The starting design is a 70-residue minibinder that lays its first and third helices against a DUF1579 domain-containing protein from Deinococcus. All structures and binding outcomes here are computational estimates, and none has been measured.

Target: MSEHDFDFLHGNWVIQNRRLRDRLVGSQDWEEFQTVARVRPALGSLGNVEDINRPDGTPLGLTVRAFERAAQRWTIQWIGASDGAFQSPMTGTFTAGVGTFYGDDEWKGQPCRCRFTWQVLSPSEAHWEQALSTDGGVGWETNWTMDFRRSGSRA

Starting binder: NAASRAYEAAWRLGRHIVEELEKHKGPKDEDFRERLVRQAREHMDKNGFGDVSQEDIESMVNDYLFGRPQ

The predicted pose of the binder on its target:
């Protein structure tokens, strides 16, 4: 059932975001903002596309996710609305109800390792966070959290 | 653990809904939606997920029926 790992995410969501303004400097200067997302299945059962906007409808980006059956692994890739640029892919799986994904990143010229963590809290609630490491995954600084709440689209 | 249980609840509910949608031969109208919600409630209760709220069940059913792009 690992190709069904992201089935919980299908639908419409309001997302409470907290994001550090400066990364990898020990800052506690968080900004808060709301986004909305619509997640649809794609590639039959193997993937999904998340369309992310501001509440007023301004596009922010897409996330595509695909499961490779042979590798038993998801790939996640973000595309920003500001420039259409594909970001480096993140790869990983769900284990014991927690999704963990890794990729390479860079912040202000500094190479780092990036980690996404997914946690399902209920059919209508999920948590995501992003963290960076500059020491090969020994220490991690969380710099962005998203709290998903299913918005319900009836009526 | 709690994360594993919450994940399983969401997964079981989603799979039940998809399976019922694939089996359904008639219109996906309000009568069908109400039946699907009732069947999903029963399915979750029988599988030990009686603590999943009615609101969660209805929310996921509505997304699967009505949440597709226009």
């Amino acid at each position: 059932m690992s190709e069904h790992d992201f089935d919980f995410l299908h639908g419409n969501w309001v997302i409470q975001n907290r994001r550090l303004r400066d990364r990898l400097v020990g800052s506690q200067d968080w900004e808060e903002f709301q986004t909305v997302a619509r997640v649809r299945p794609a590639l039959g059962s193997l993937g999904n596309v998340e369309d992310i906007n501001r509440p007023d409808g301004t596009p922010l980006g897409l996330t595509v996710r695909a499961f490779e059956r042979a590798a038993q692994r998801w790939t996640i890739q973000w595309i920003g609305a500001s420039d259409g640029a594909f970001q480096s892919p993140m790869t990983g799986t769900f284990t014991a109800g927690v999704g963990t994904f890794y990729g390479d990143d860079e912040w202000k010229g500094q190479p780092c390792r990036c980690r996404f963590t997914w946690q399902v809290l209920s059919p209508s609630e999920a948590h995501w966070e992003q963290a960076l490491s500059t020491d090969g995954g020994v220490g991690w600084e969380t710099n962005w959290t998203m709290d998903f709440r299913r918005s319900g689209s009836r009526a | 653990n709690a994360a594993s249980r919450a994940y399983e609840a969401a997964w079981r509910l989603g799979r039940h809904i998809v399976e019922e949608l694939e089996k359904h031969k008639g219109p996906k109208d309000e009568d069908f939606r109400e039946r699907l919600v009732r069947q999903a409630r029963e399915h979750m209760d029988k599988n030990g997920f009686g603590d999943v709220s009615q609101e969660d069940i209805e929310s996921m059913v509505n997304d699967y029926l009505f949440g597709r792009p226009q």

On binder helix 1, Tyr7 rests against the target's Phe94, Gly97 and Val120 and hydrogen-bonds to its Asp5. The binder's Ala10, Leu13, Asp56 and Met60 gather around target Pro123. Further along helix 3, Asp63 engages target Asn12 and Arg150, while Tyr64 meets target Asp7 and His10. Each mutant is compared with the reference, meaning the best design so far.

We begin with G67Q, whose predicted binding is stronger than that of the starting design. This loop glycine grazed target Asn12, whereas glutamine brushes target His10, Gly11 and Val39 through Pro41. Elsewhere, binder Tyr7 picks up target Phe8, and binder Arg15 forms a salt bridge with target Asp7, so the benefit may be indirect. G67Q is kept.

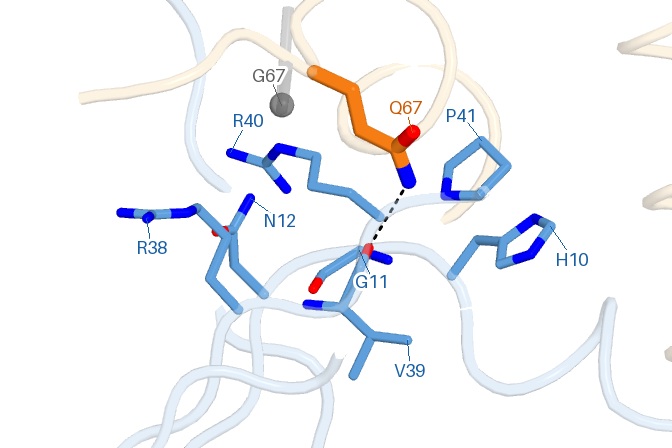
G67Q, with the old side chain gray, the new one orange, and target residues including His10, Asn12 and Arg40 blue. In every panel, a dashed line is a polar contact in that particular model; the description keeps to bonds found in a majority of the models.

If you make E30W, predicted binding goes down. Glu30, on binder helix 2, pairs with target Arg154, but tryptophan finds no lasting partner. Giving up a salt bridge for nothing probably explains the loss, and Glu30 stays.

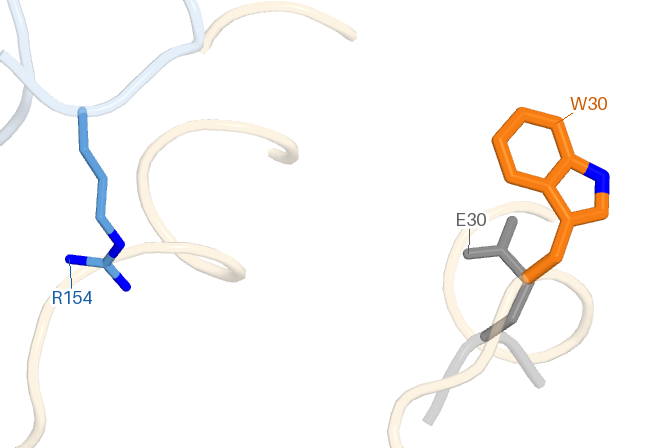
E30W beside target Arg154.

A10M is expected to weaken the complex greatly. The binder's alanine sits against target Pro123, and with methionine the complex cannot be modelled reliably. There is likely too little room for a long side chain.

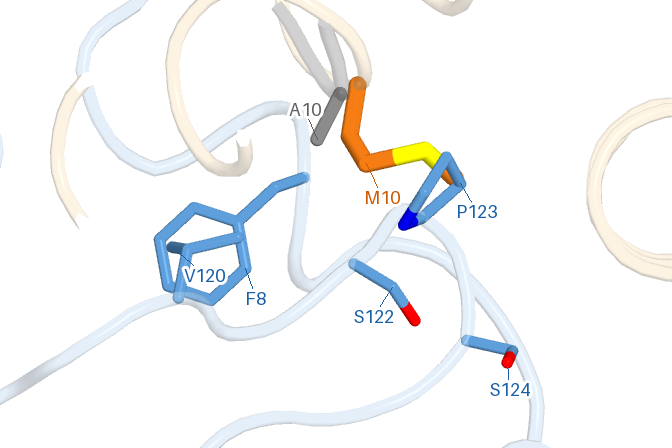
A10M laid onto the earlier design's pose, near target Phe8, Val120 and Pro123.

Relative to the reference, G14S makes the modelled interaction stronger. Glycine at this helix 1 position made no consistent contact, while serine reaches target Asp7. It may fill a small gap and also steady the helix, being less flexible than glycine. Ser14 joins the reference.

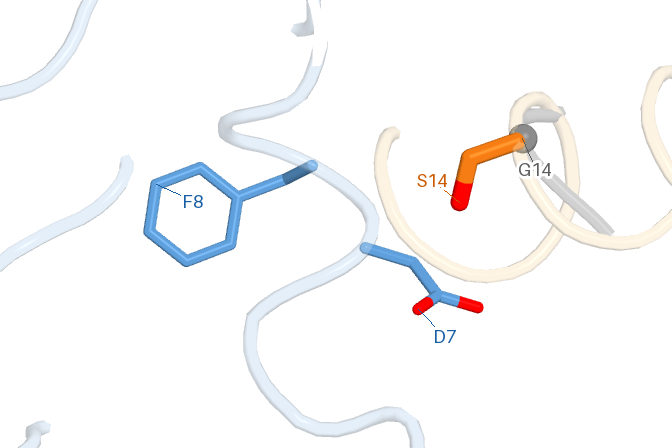
G14S with target Asp7 and Phe8.

The predicted affinity of the Q67G reversion sinks below the reference. Glycine trades light contacts with target His10 and Arg40 for a backbone hydrogen bond to target Asn12. Binder Arg15 and Glu30 lose their salt bridges to target Asp7 and Arg154, which may outweigh both that bond and the relief of repulsion between binder Arg33 and target Arg154. Gln67 stays.

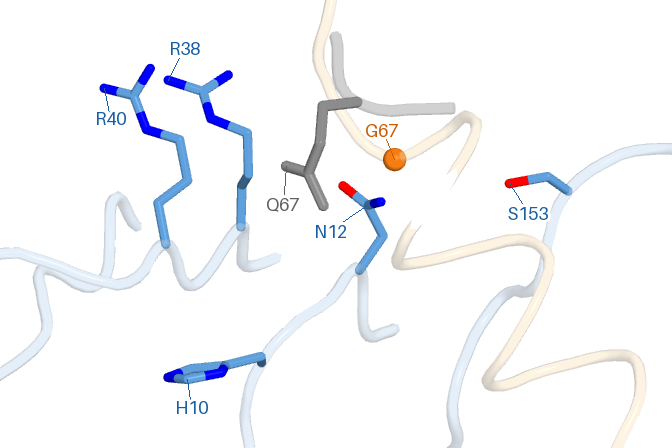
Q67G with target His10, Asn12 and Arg40.

V52K is computed to be a strongly affinity-reducing mutation. The valine, in a binder loop, leans on target Pro123, and the lysine mutant has no dependable placement. A long, charged side chain plausibly suits that nonpolar ring poorly.

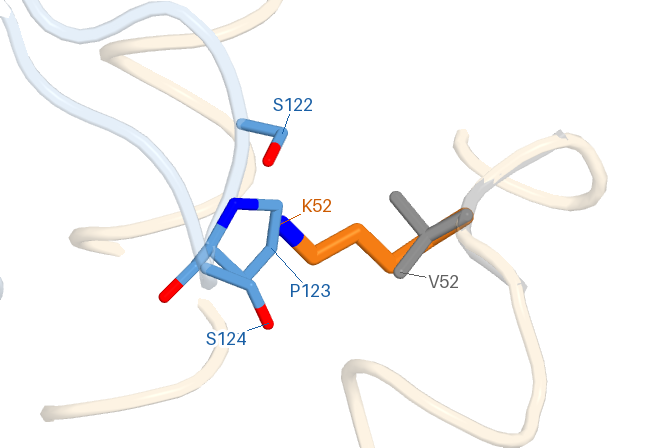
V52K laid onto the earlier design's pose, beside target Ser122, Pro123 and Ser124.

For M60Y, predicted binding is far weaker than that of the reference. Binder Met60 spans target Pro123 and Arg150, but with tyrosine the docking becomes uncertain. A rigid ring may not fit where a flexible chain does.

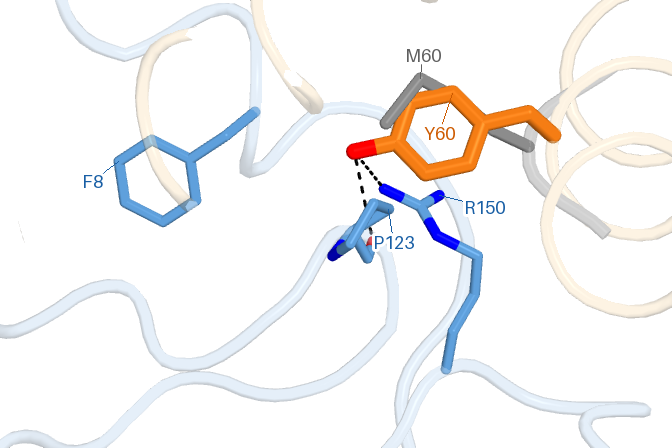
M60Y with target Phe8, Pro123 and Arg150.

Make D63S, and computed binding drops. The binder's aspartate hydrogen-bonds to the backbone and side chain of target Asn12 and forms a salt bridge with target Arg150. Serine keeps the backbone bond and still touches the arginine, but loses the side-chain bond and the charge pairing, which is the likely cost.

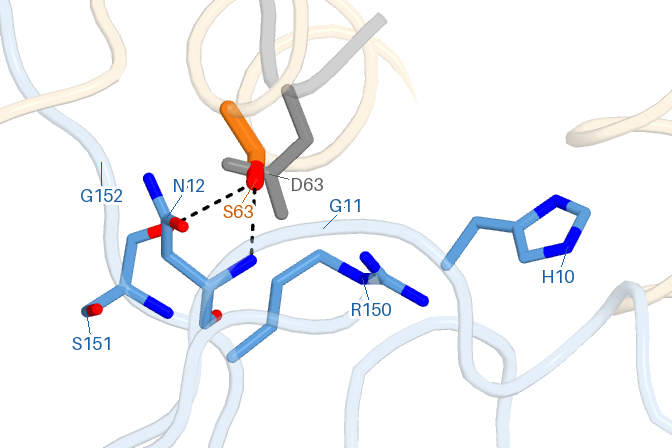
D63S with target Gly11, Asn12 and Arg150.

D63T is expected to weaken the complex too. Threonine hydrogen-bonds to target Arg150 but gives up the salt bridge and the hold on target Asn12. Binder Ser4 and Tyr7 also lose bonds to the target backbone, suggesting that the disturbance reaches helix 1. Asp63 stays.

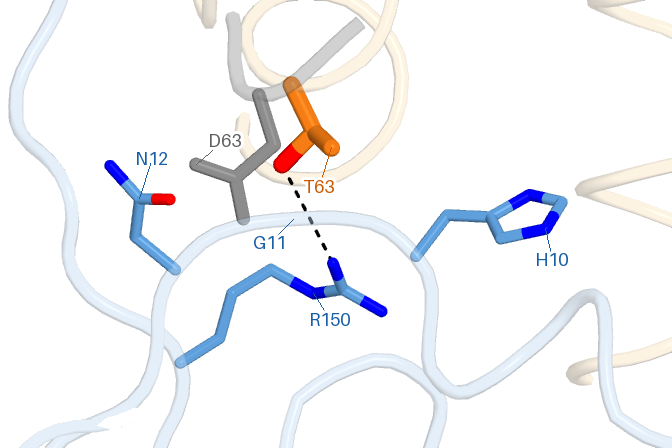
D63T with target His10, Gly11, Asn12 and Arg150.

Against the reference, D56E makes the predicted interaction much weaker. Binder Asp56 lies against target Pro123 and hydrogen-bonds to target Ser124, whereas glutamate yields no trustworthy arrangement. The charge is unchanged, so the extra methylene presumably spoils a close fit.

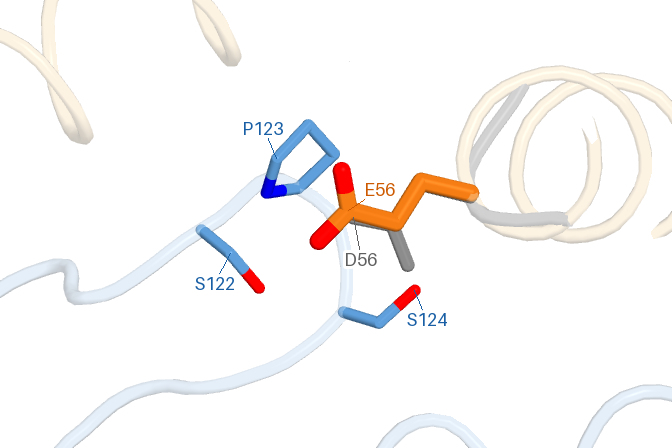
D56E laid onto the earlier design's pose, near target Ser122, Pro123 and Ser124.

The modelled affinity of M60S falls far below the reference. Serine only skims target Pro123 and Arg150, where methionine made solid contact, and binder Arg15 loses its salt bridge to target Asp7. A short polar side chain seems to leave this space underfilled.

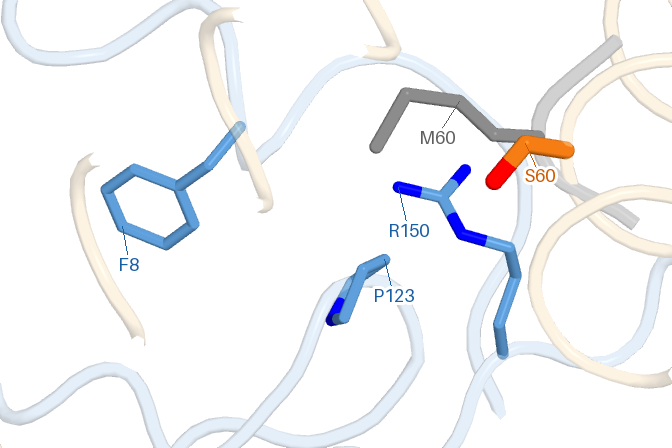
M60S with target Phe8, Pro123 and Arg150.

D63L is predicted to reduce affinity sharply. Leucine is branched like aspartate, but its side chain can neither hydrogen-bond to target Asn12 nor pair with target Arg150. The mutant cannot be placed with confidence, consistent with a site that needs polar chemistry.

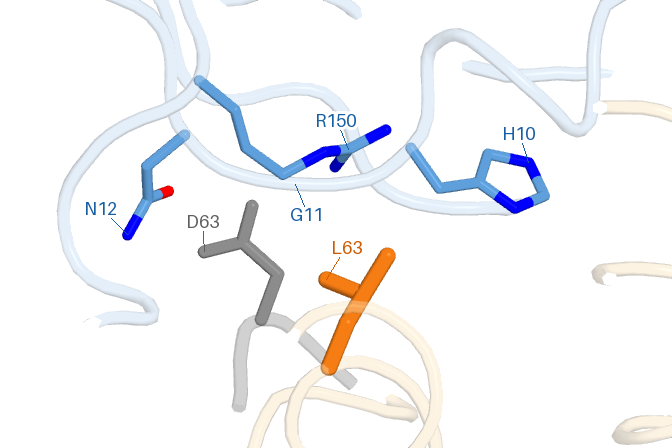
D63L with target Gly11, Asn12 and Arg150.

With Y64F, computed binding is stronger than that of the reference. The ring still lies against target His10, although removing the hydroxyl costs a hydrogen bond to the backbone of target Asp7, and binder Gln70 leaves target Arg38. The contacts do not explain the gain. Phe64 is carried forward.

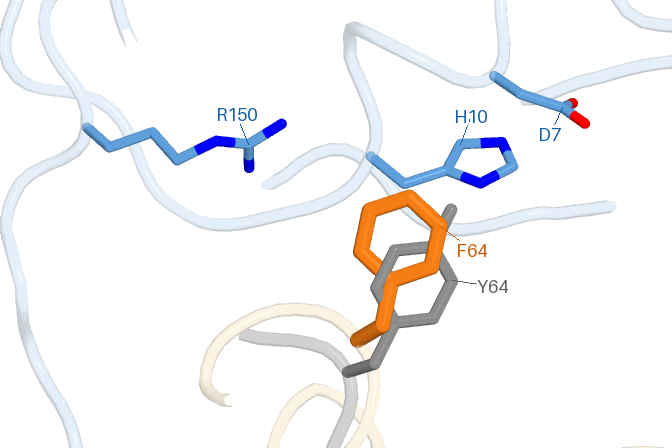
Y64F with target Asp7, His10 and Arg150.

If you make Y7A, predicted binding goes down steeply. Alanine still touches target Gly97 and Val120, but loses tyrosine's hydrogen bonds to target Asp5 and its contacts with target Phe8 and Phe94. The tyrosine appears to anchor helix 1, covering a hydrophobic patch while bonding to its polar edge, and it stays.

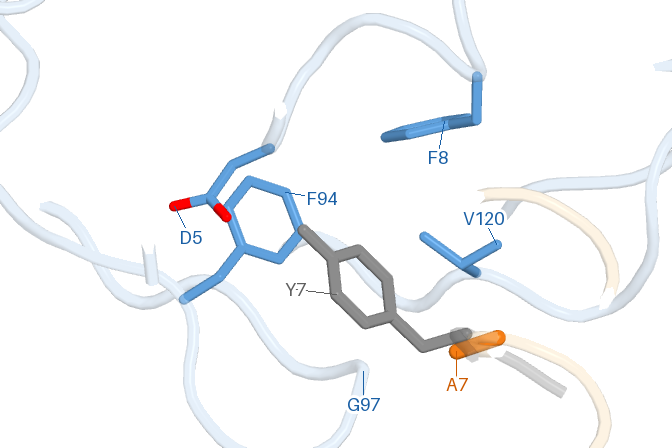
Y7A with target Asp5, Phe8, Phe94, Gly97 and Val120.

Relative to the reference, V18Y strengthens the modelled interaction. From helix 1, valine hardly reached target Asp7. Tyrosine lies against both that residue and target His10, and hydrogen-bonds to the histidine. Its longer reach probably accounts for the gain, and this mutant becomes the reference.

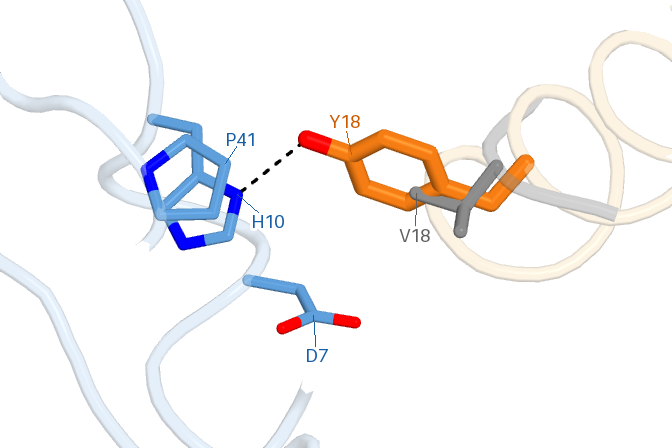
V18Y with target Asp7, His10 and Pro41.

The expected affinity of M60G sinks far below the reference. Without a side chain, this binder position loses target Pro123 and scarcely meets target Arg150, while binder Trp11 and Arg15 let go of target His4. Lost packing, perhaps with a more flexible helix 3, is the likely cause.

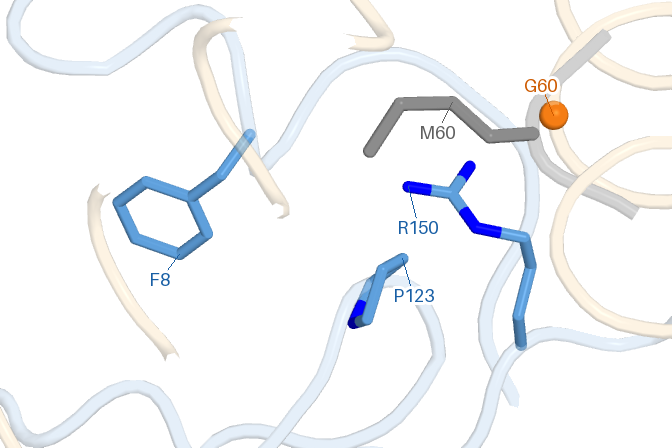
M60G with target Phe8, Pro123 and Arg150.

S59V is predicted to be an affinity-enhancing mutation. Serine on helix 3 touched target Arg150, and valine extends that contact to target Gly152 and Ser153. On helix 1, Ser14 gains a hydrogen bond to the backbone of target Asp7 and Tyr18 meets target Pro41, while Trp11 loses target His4 and Arg15 its bonds to target His4 and Asp7. Valine's broader packing may tip the balance, and it is kept.

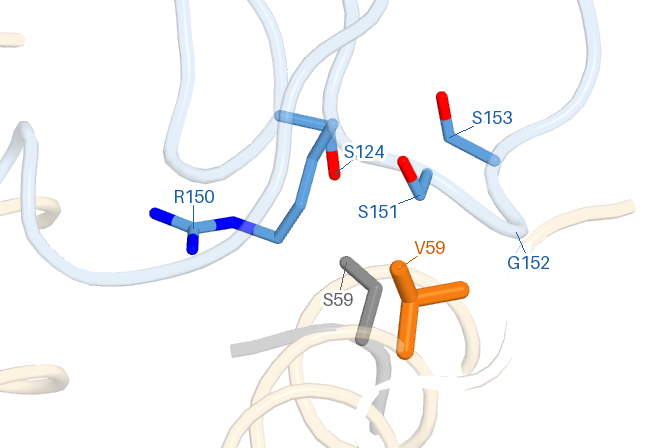
S59V with target Arg150, Gly152 and Ser153.

The best design overall combines G14S, V18Y, S59V, Y64F and G67Q. It is predicted to bind far better than the starting design, with a confidently modelled interface.

Final binder: NAASRAYEAAWRLSRHIYEELEKHKGPKDEDFRERLVRQAREHMDKNGFGDVSQEDIEVMVNDFLFQRPQ

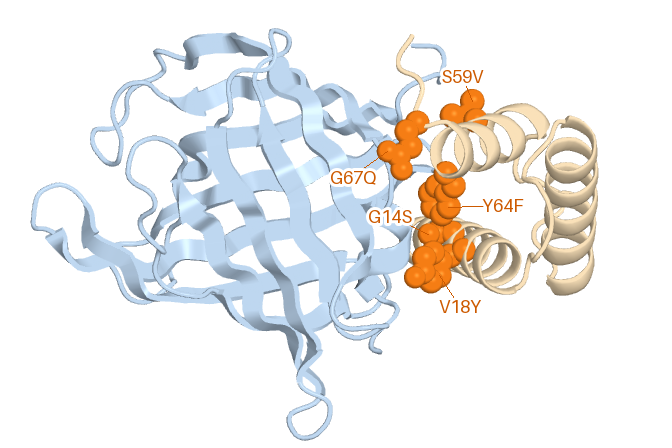
The whole final complex, with the target pale blue, the binder pale orange, and side chains that differ from the start as orange spheres.

The predictions favor a binder built around Tyr7, Met60 and Asp63. Position 7 wants an aromatic ring that covers target Phe8 and Phe94 while the residue hydrogen-bonds to target Asp5. Position 60 wants a flexible hydrophobic chain between target Pro123 and Arg150, where tyrosine, serine and glycine all fare much worse. Position 63 wants a carboxylate for target Asn12 and Arg150; small polar substitutes fall short, and leucine more so. Around target Pro123 the fit looks tight, favoring the binder's small Ala10, nonpolar Val52 and short Asp56, so longer side chains are best avoided there.

The predicted gains lie around this core: serine at binder position 14 against target Asp7, tyrosine at 18 reaching target Pro41, valine at 59 along target Arg150, Gly152 and Ser153, and phenylalanine at 64 on target His10. The models also prefer glutamine to glycine at binder position 67, despite its light contact, and glutamate to tryptophan at 30, where the negative charge can pair with target Arg154.